# Reshaping a minibinder for a uracil-DNA glycosylase-like protein

The target was a uracil-DNA glycosylase-like domain-containing protein from Spirochaetia.

Target sequence, possibly a single domain: MLKGFAPIHTANSSVLILGTGPSVVSSLKQQYYGHERNAFWPIMASILAGPIENYEQKWDLLLANDIALWDVLAQFERKGSADSAYTEVIANDLRQFIDEHTQLRIILFNGKKAADLYRRLIGYYPVTVQFETLPSTSPAYTLDIGQKLKLWREAIIHPIQSLQKES

Starting binder: QSPKEEAEELAEEFERAVRKAKKGDKAAVEEAKKVFRRLMKVIGPEDKEIIKLFDKLLDNEPEKYEQMIDFAEEEVAEFKAQ

Predicted structure:
């Protein structure tokens, strides 16, 4: 039985990024996207222009930019190493999270599996929130890193710029 | 021997050493560390943070041993799928 992490968030979060659940190495490290080959943190550092030399800096980078980070699964068991091997799944209360974060503008799924799990387990799509699926940052997903970065940047930057203009 | 076959054998060797360490074989703790480092070199790139973490966990936290075995199996499965 593996357990998901608490979300990284503030009351003002405008973007929520959702994965499926922590990998074994992320669980052992107790860090989101803890696998050395995962592109998530390099991509965030490039988009948000900040340091990621330690986990505290990674946390600070997201919080400074009103980006929340969580996963769809609260508890799960894994059969093998593939993302499709999740069993005995219990979802996080993402409906409550969305309702409590009134500044939330967009939810970004880190990979198609996270989006599929959200659709099946949560299925809540309020009109006030956009939903997009992005290429997985997992090292198992082979899309060119420059293409991953381009898609992630476009999805994050536009909502942040729109919110700033409204304030 | 191919790198994929070597990685699989090292993961099995790691599991055996960790299970001996779980039963109290202190020499098996050092063997597990050595085998794990060899495994990480084979599958690359070497994650120095996880190697330092596994050294600490093998010395101090036997309740994490099953997750460490799972990690090694997952890394090998991913490596073989490349």
């Amino acid at each position: 039985m593996l357990k998901g992490f608490a979300p990284i968030h503030t009351a003002n979060s405008s973007v929520l990024i959702l994965g499926t659940g922590p990998s074994v190495v992320s669980s052992l490290k107790q860090q989101y996207y803890g696998h050395e080959r995962n592109a998530f943190w390099p991509i965030m550092a490039s988009i948000l222009a900040g340091p990621i030399e330690n986990y505290e800096q990674k946390w600070d980078l997201l919080l400074a930019n009103d980006i929340a980070l969580w996963d769809v699964l609260a508890q799960f068991e894994r059969k093998g190493s593939a993302d499709s091997a999740y069993t005995e799944v219990i979802a996080n209360d993402l409906r409550q999270f969305i309702d409590e974060h009134t500044q939330l503008r967009i939810i970004l799924f880190n990979g198609k599996k996270a989006a599929d799990l959200y659709r099946r387990l949560i299925g809540y799509y309020p009109v006030t929130v956009q939903f997009e699926t992005l290429p997985s940052t997992s090292p198992a997903y082979t899309l060119d890193i420059g293409q991953k970065l381009k898609l992630w940047r476009e999805a994050i930057i536009h909502p942040i710029q729109s919110l700033q203009k409204e304030s | 021997q191919s790198p994929k076959e070597e990685a699989e054998e090292l993961a099995e060797e790691f599991e055996r050493a960790v299970r001996k360490a779980k039963k109290g074989d202190k020499a098996a703790v050092e063997e597990a560390k050595k085998v794990f480092r060899r495994l990480m070199k084979v599958i690359g790139p070497e994650d120095k943070e996880i190697i330092k973490l596994f050294d600490k966990l093998l010395d101090n936290e036997p309740e994490k041993y099953e997750q460490m075995i799972d990690f090694a199996e997952e890394e090998v499965a991913e490596f073989k799928a490349q």

Every structure and binding outcome here was predicted by computation, and none was measured.

## Mutant 1

Four swaps entered the binder: G to L at position 44, F to T at 54, M to L at 68 and E to F at 74. The starting design, the first incumbent, had no reliable placement on the target, so the old residues' contacts were unknown.

The calculation was indifferent, and the incumbent stayed. Binder L44, in a loop, rested against target H35 and R37, while L68 and F74 in helix 4 met target L28 and V24, respectively. T54 found no lasting partner. These contacts did not explain the lack of gain.

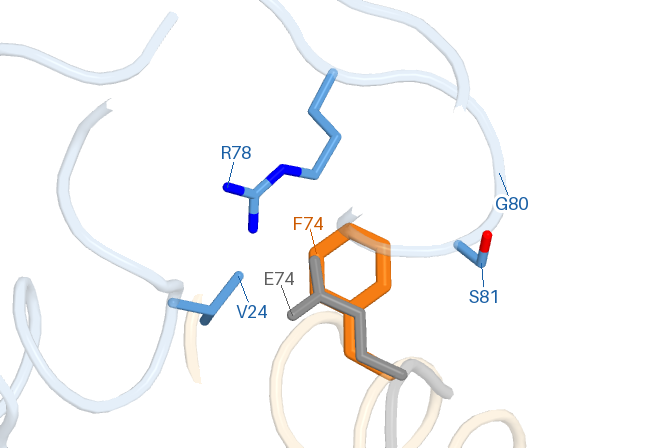
E to F at binder position 74, with the old side chain gray, the new one orange, and target V24, R78, G80 and S81 blue. The close-ups each come from a single predicted structure, whose polar contacts are dashed; only those that persist from model to model count as bonds in the text.

## Mutant 2

The swaps were K to A at position 22, in helix 1, and E to Q at loop position 46. Neither original residue had a known partner.

Predicted binding was essentially unchanged, and neither swap was kept. Removing these two charges left the binder's placement unresolved.

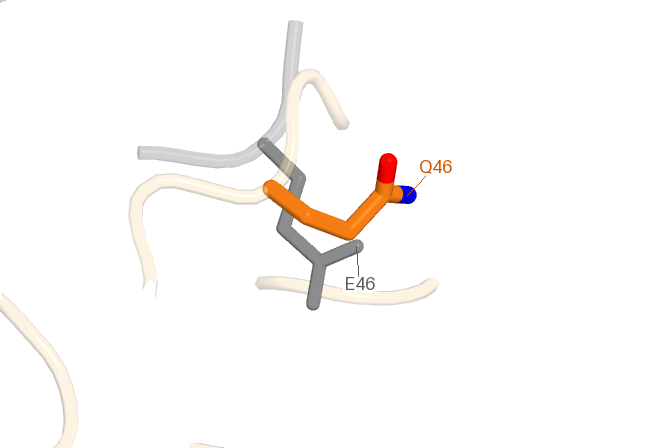
E to Q at binder position 46, with no target residue near enough to draw.

## Mutant 3

Helix 3 received L to I at position 53, and helix 4 received K to Y at 64, E to F at 75 and A to T at 77. The earlier contacts were undefined.

The set was disfavored by the calculation and dropped. No trustworthy interface emerged. I and T branch close to the backbone, which may have strained their helices.

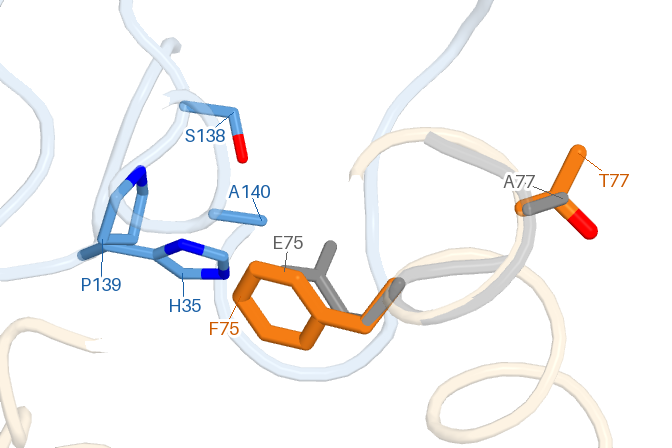
E to F at 75 and A to T at 77 near target H35, S138, P139 and A140, with the old binder laid onto the new pose.

## Mutant 4

This mutant paired D to E at loop position 47 with K to R at 64, both sites without assigned contacts.

The pair was predicted to impair binding, so the incumbent remained. Both swaps preserved charge, suggesting that side-chain size or shape mattered, but the modelled complex was too uncertain to show how.

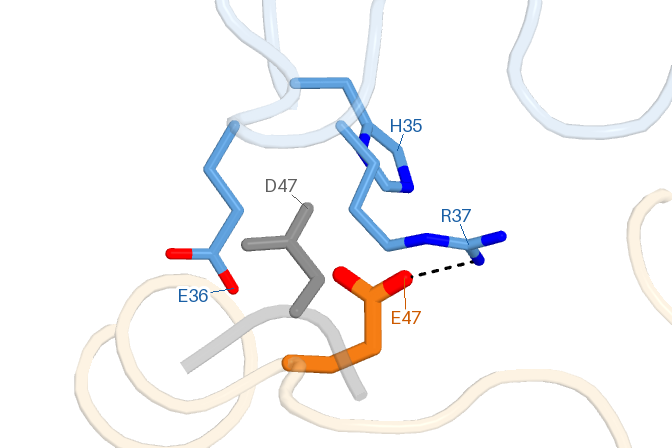
D to E at 47 beside target H35, E36 and R37, with the old binder superimposed on the new pose.

## Mutant 5

The binder took K to Q at position 22, I to R at 50, Q to L at 67 and E to F at 75. What these helical residues had touched was unknown.

The combination was expected to hurt and was discarded. With no dependable placement and four simultaneous swaps, the cause could not be traced.

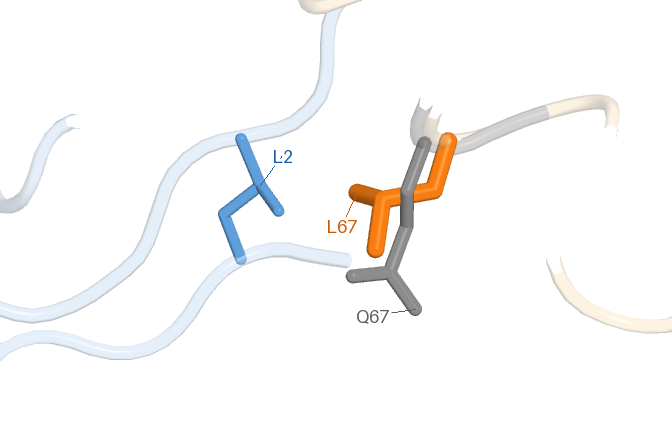
Q to L at 67 near target L2, with the old binder overlaid on the new pose.

## Mutant 6

F to Q at position 54 accompanied K to R at 64. Neither old side chain had an established target neighbor.

The calculation disfavored this mutant, which was set aside. Its contacts remained unclear. Losing an aromatic ring may have cost nonpolar packing, although R64, shared with mutant 4, was also a suspect.

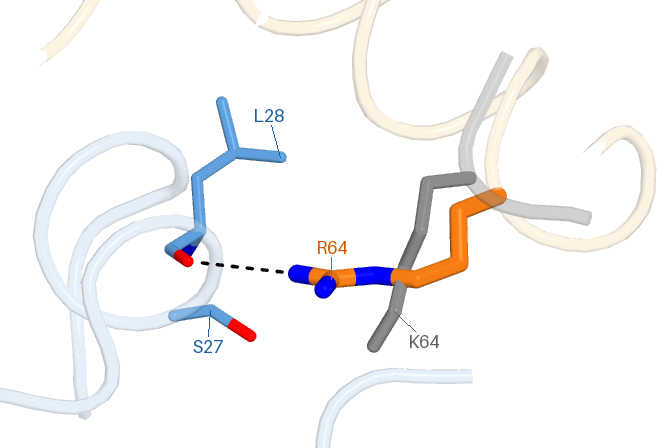
K to R at 64 alongside target S27 and L28.

## Mutant 7

The swaps were P to Y at position 45, K to M at 64, E to L at 74 and A to L at 77, all at sites with undetermined partners.

They were predicted to impair binding and were abandoned. The added nonpolar surface produced no well-defined interface, perhaps because such side chains help only where they fit the opposing surface.

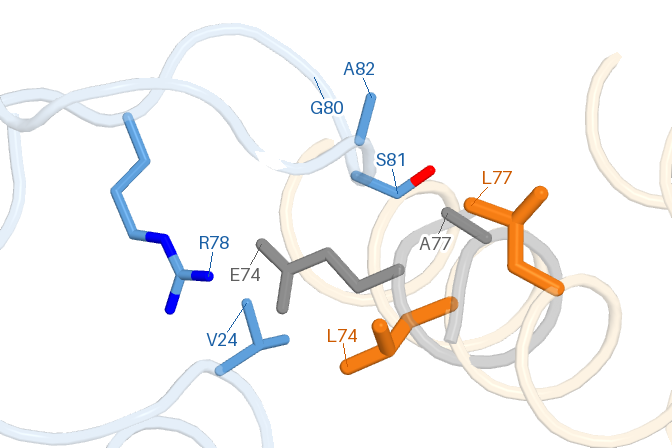
E to L at 74 and A to L at 77 with target V24, R78, G80, S81 and A82.

## Mutant 8

This mutant combined E to Q at position 8, P to L at 45, K to R at 56 and E to M at 78. No prior contacts could be assigned.

The swaps were expected neither to help nor to hurt overall, and the incumbent held. How the binder sat on the target was still unsettled.

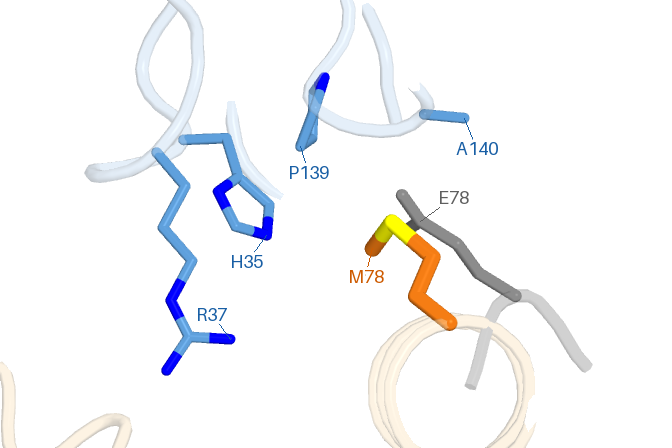
E to M at 78 near target H35, R37, P139 and A140.

## Mutant 9

D to L at position 47 came with I to N at 50, again without known contacts for the originals.

The calculation rated this about level with the incumbent, which was retained. One site became nonpolar and the other polar, but without a credible complex, two small effects could not be distinguished from two that cancelled.

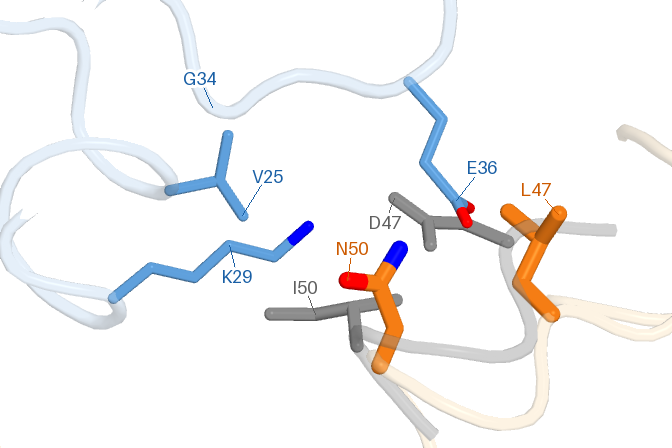
D to L at 47 and I to N at 50 beside target V25, K29, G34 and E36.

## Mutant 10

The binder received P to D at position 45 and E to L at 74, replacing residues whose partners were unresolved.

This pair was expected to hurt and went no further. No clear interface explained why, though the result echoed mutant 7, which also replaced both residues.

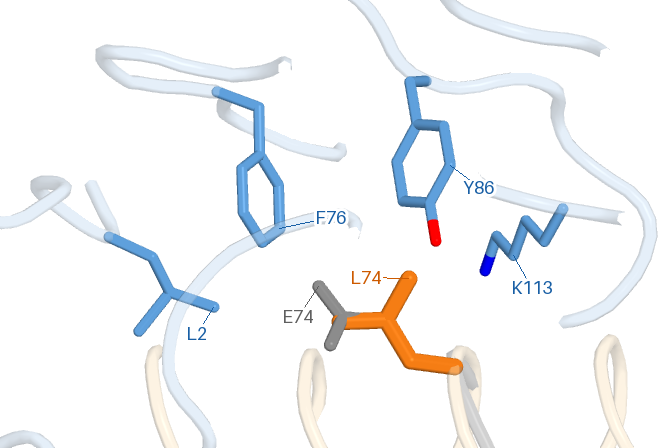
E to L at 74 with target L2, F76, Y86 and K113, the old binder being laid onto the new pose.

## Mutant 11

The swaps were D to K at position 47, F to N at 54, K to L at 64 and E to Y at 74. The former contacts were unknown.

The mutant was disfavored by the calculation and rejected, its placement still doubtful. Every mutant that replaced K64 had fared worse, hinting that this lysine was useful, although it was never changed alone.

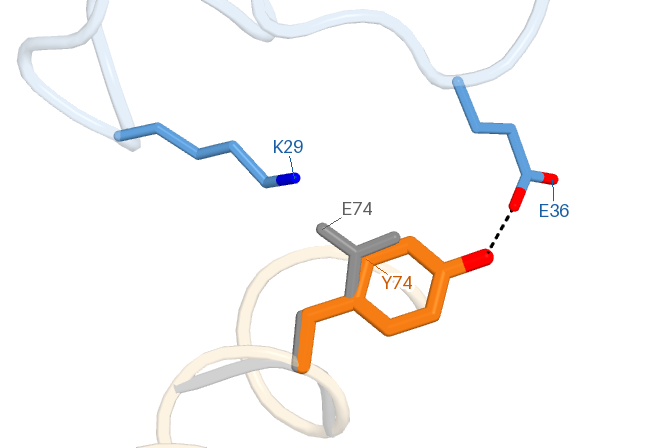
E to Y at 74 near target K29 and E36, with the old binder superimposed on the new pose.

## Mutant 12

P to L at position 45 was joined by Q to K at 67. Neither starting residue had defined contacts.

The pair was predicted to impair binding and was not adopted. No reliable complex formed in the model. Because L45 had been tolerated in mutant 8, the new positive charge at 67 was a plausible cause.

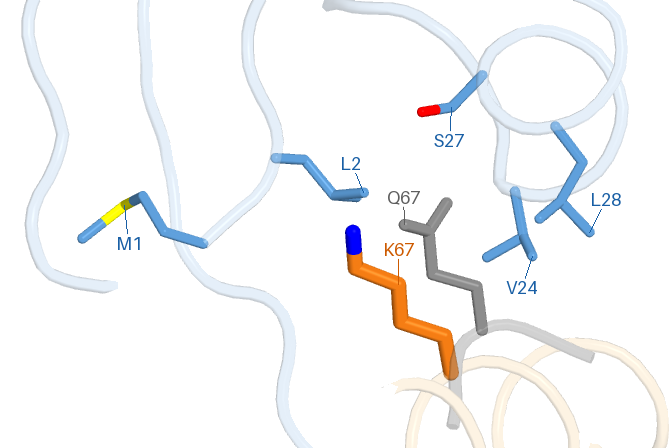
Q to K at 67 among target M1, L2, V24, S27 and L28.

## Mutant 13

This mutant carried D to S at position 47, L to Y at 53, L to I at 57 and E to H at 74, with the original partners undetermined.

The calculation disfavored it, leaving the incumbent in place. Replacing two leucines may have disturbed packing around helix 3, but no firm contacts were available to check this.

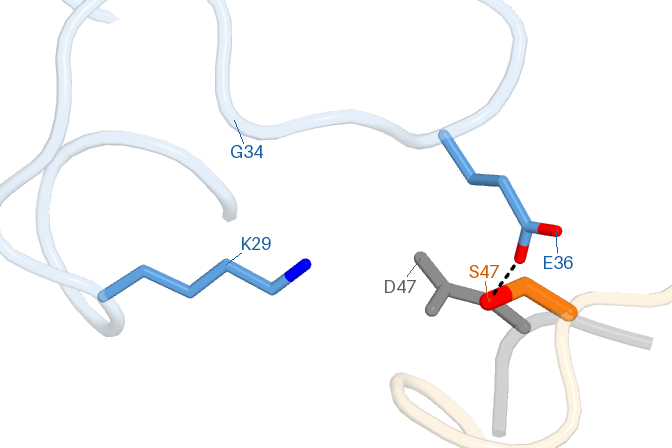
D to S at 47 beside target K29, G34 and E36.

## Mutant 14

The swaps were P to L at position 45, E to Q at 46, I to L at 50 and E to A at 78. The old residues had no assignable contacts.

The set was predicted to improve binding greatly and became the incumbent. Binder L45 lay against target E36 and R37, Q46 made a backbone hydrogen bond to target E36, and L50 nestled against target V25 and K29. A78 had no consistent partner.

Leucine plausibly suited valine and the carbon-rich stems of the charged side chains, while removing the charge at 46 may have eased the approach to target E36. Yet L45 and Q46 had each appeared earlier without benefit, so the gain presumably required L50, A78 or a combination of the swaps.

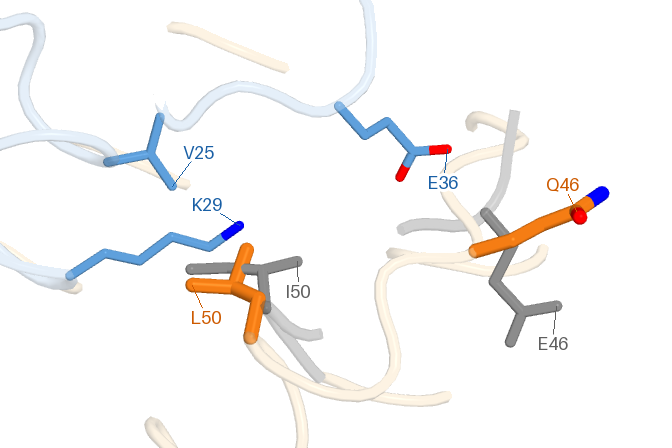
I to L at 50 and E to Q at 46 with target V25, K29 and E36.

## Mutant 15

On the new incumbent, helix 4 received Q to L at position 67 and D to E at 70. Q67 had leaned on target L2 and L28, and D70 on target V24.

The pair was favored by the calculation and carried forward. L67 kept both neighbors and also reached target V24, E70 stayed against V24, and the unchanged binder E74 gained contact with target S81. Leucine probably matched this nonpolar patch better than glutamine did, though its effect was not separated from that of E70. In mutant 5, different companion swaps or the unsettled interface may have masked its value.

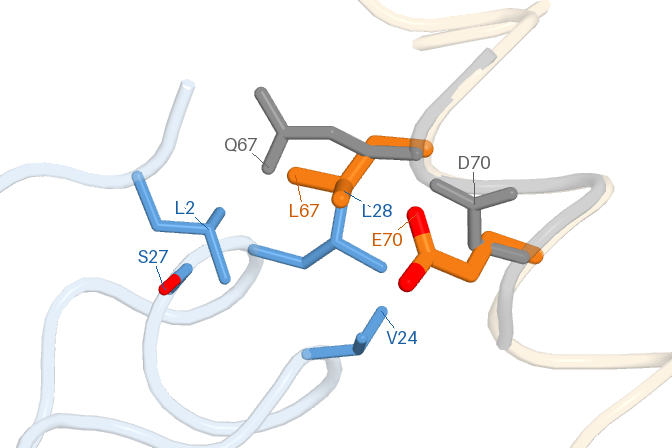
Q to L at 67 and D to E at 70 near target L2, V24, S27 and L28.

## Mutant 16

The swaps were L to Y at position 57, F to L at 71, E to D at 73 and E to Q at 75. L57 had grazed target L28, F71 had rested on target V25, and E73 had lacked a regular partner. E75 had pressed against target H35 and hydrogen-bonded to it.

This mutant was expected to hurt badly, and the incumbent stood. Y57 touched target L28 and hydrogen-bonded to its backbone, and L71 met target V24, V25 and L28. However, Q75 only brushed H35, while binder L45 and L53 lost their respective contacts with target R37 and L28. The lost hydrogen bond and packing probably outweighed the additions, though no single swap could be blamed.

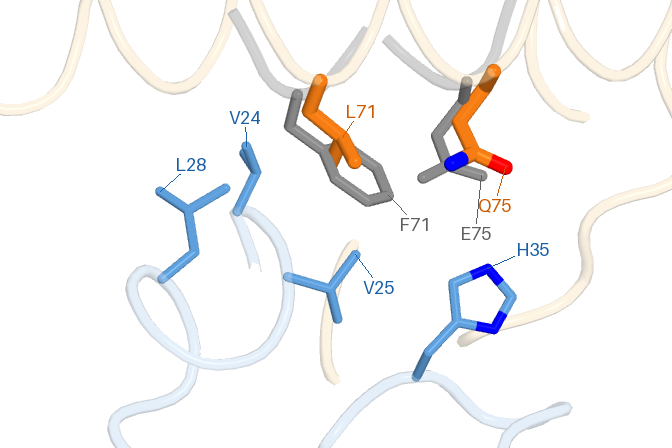
F to L at 71 and E to Q at 75 with target V24, V25, L28 and H35.

## What the target wanted

The best design was mutant 15, predicted to bind far better than the start, with a confidently modelled interface. It carried L45, Q46, L50, L67, E70 and A78.

Final binder: QSPKEEAEELAEEFERAVRKAKKGDKAAVEEAKKVFRRLMKVIGLQDKELIKLFDKLLDNEPEKYELMIEFAEEEVAAFKAQ

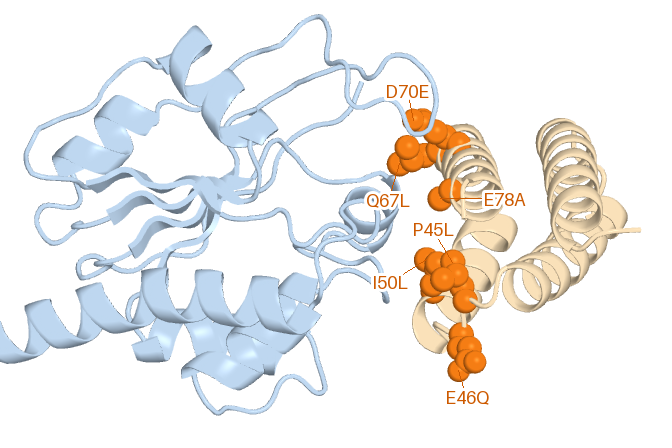
The whole final complex, with the target pale blue, the binder pale orange and side chains differing from the start as orange spheres.

The predictions favored nonpolar side chains over the target's helical V24, V25, L28 and K29 and nearby L2. Binder L50, L53, F54, L67 and F71 supplied them, with E70 also touching V24.

Against target E36 and R37, the favored loop made backbone hydrogen bonds at G44, Q46 and D47 and set L45 against R37. Binder D47 formed a salt bridge with target K29, despite lying near the like-charged E36. Acidic side chains also suited helix 4, where E74 paired with target R78 and E75 hydrogen-bonded to target H35.

The predictions argued for avoiding positive charge at binder positions 50 and 67 and for keeping K64, E75 and, less consistently, E74. Because the swaps always came in groups, each single-position preference remained an inference.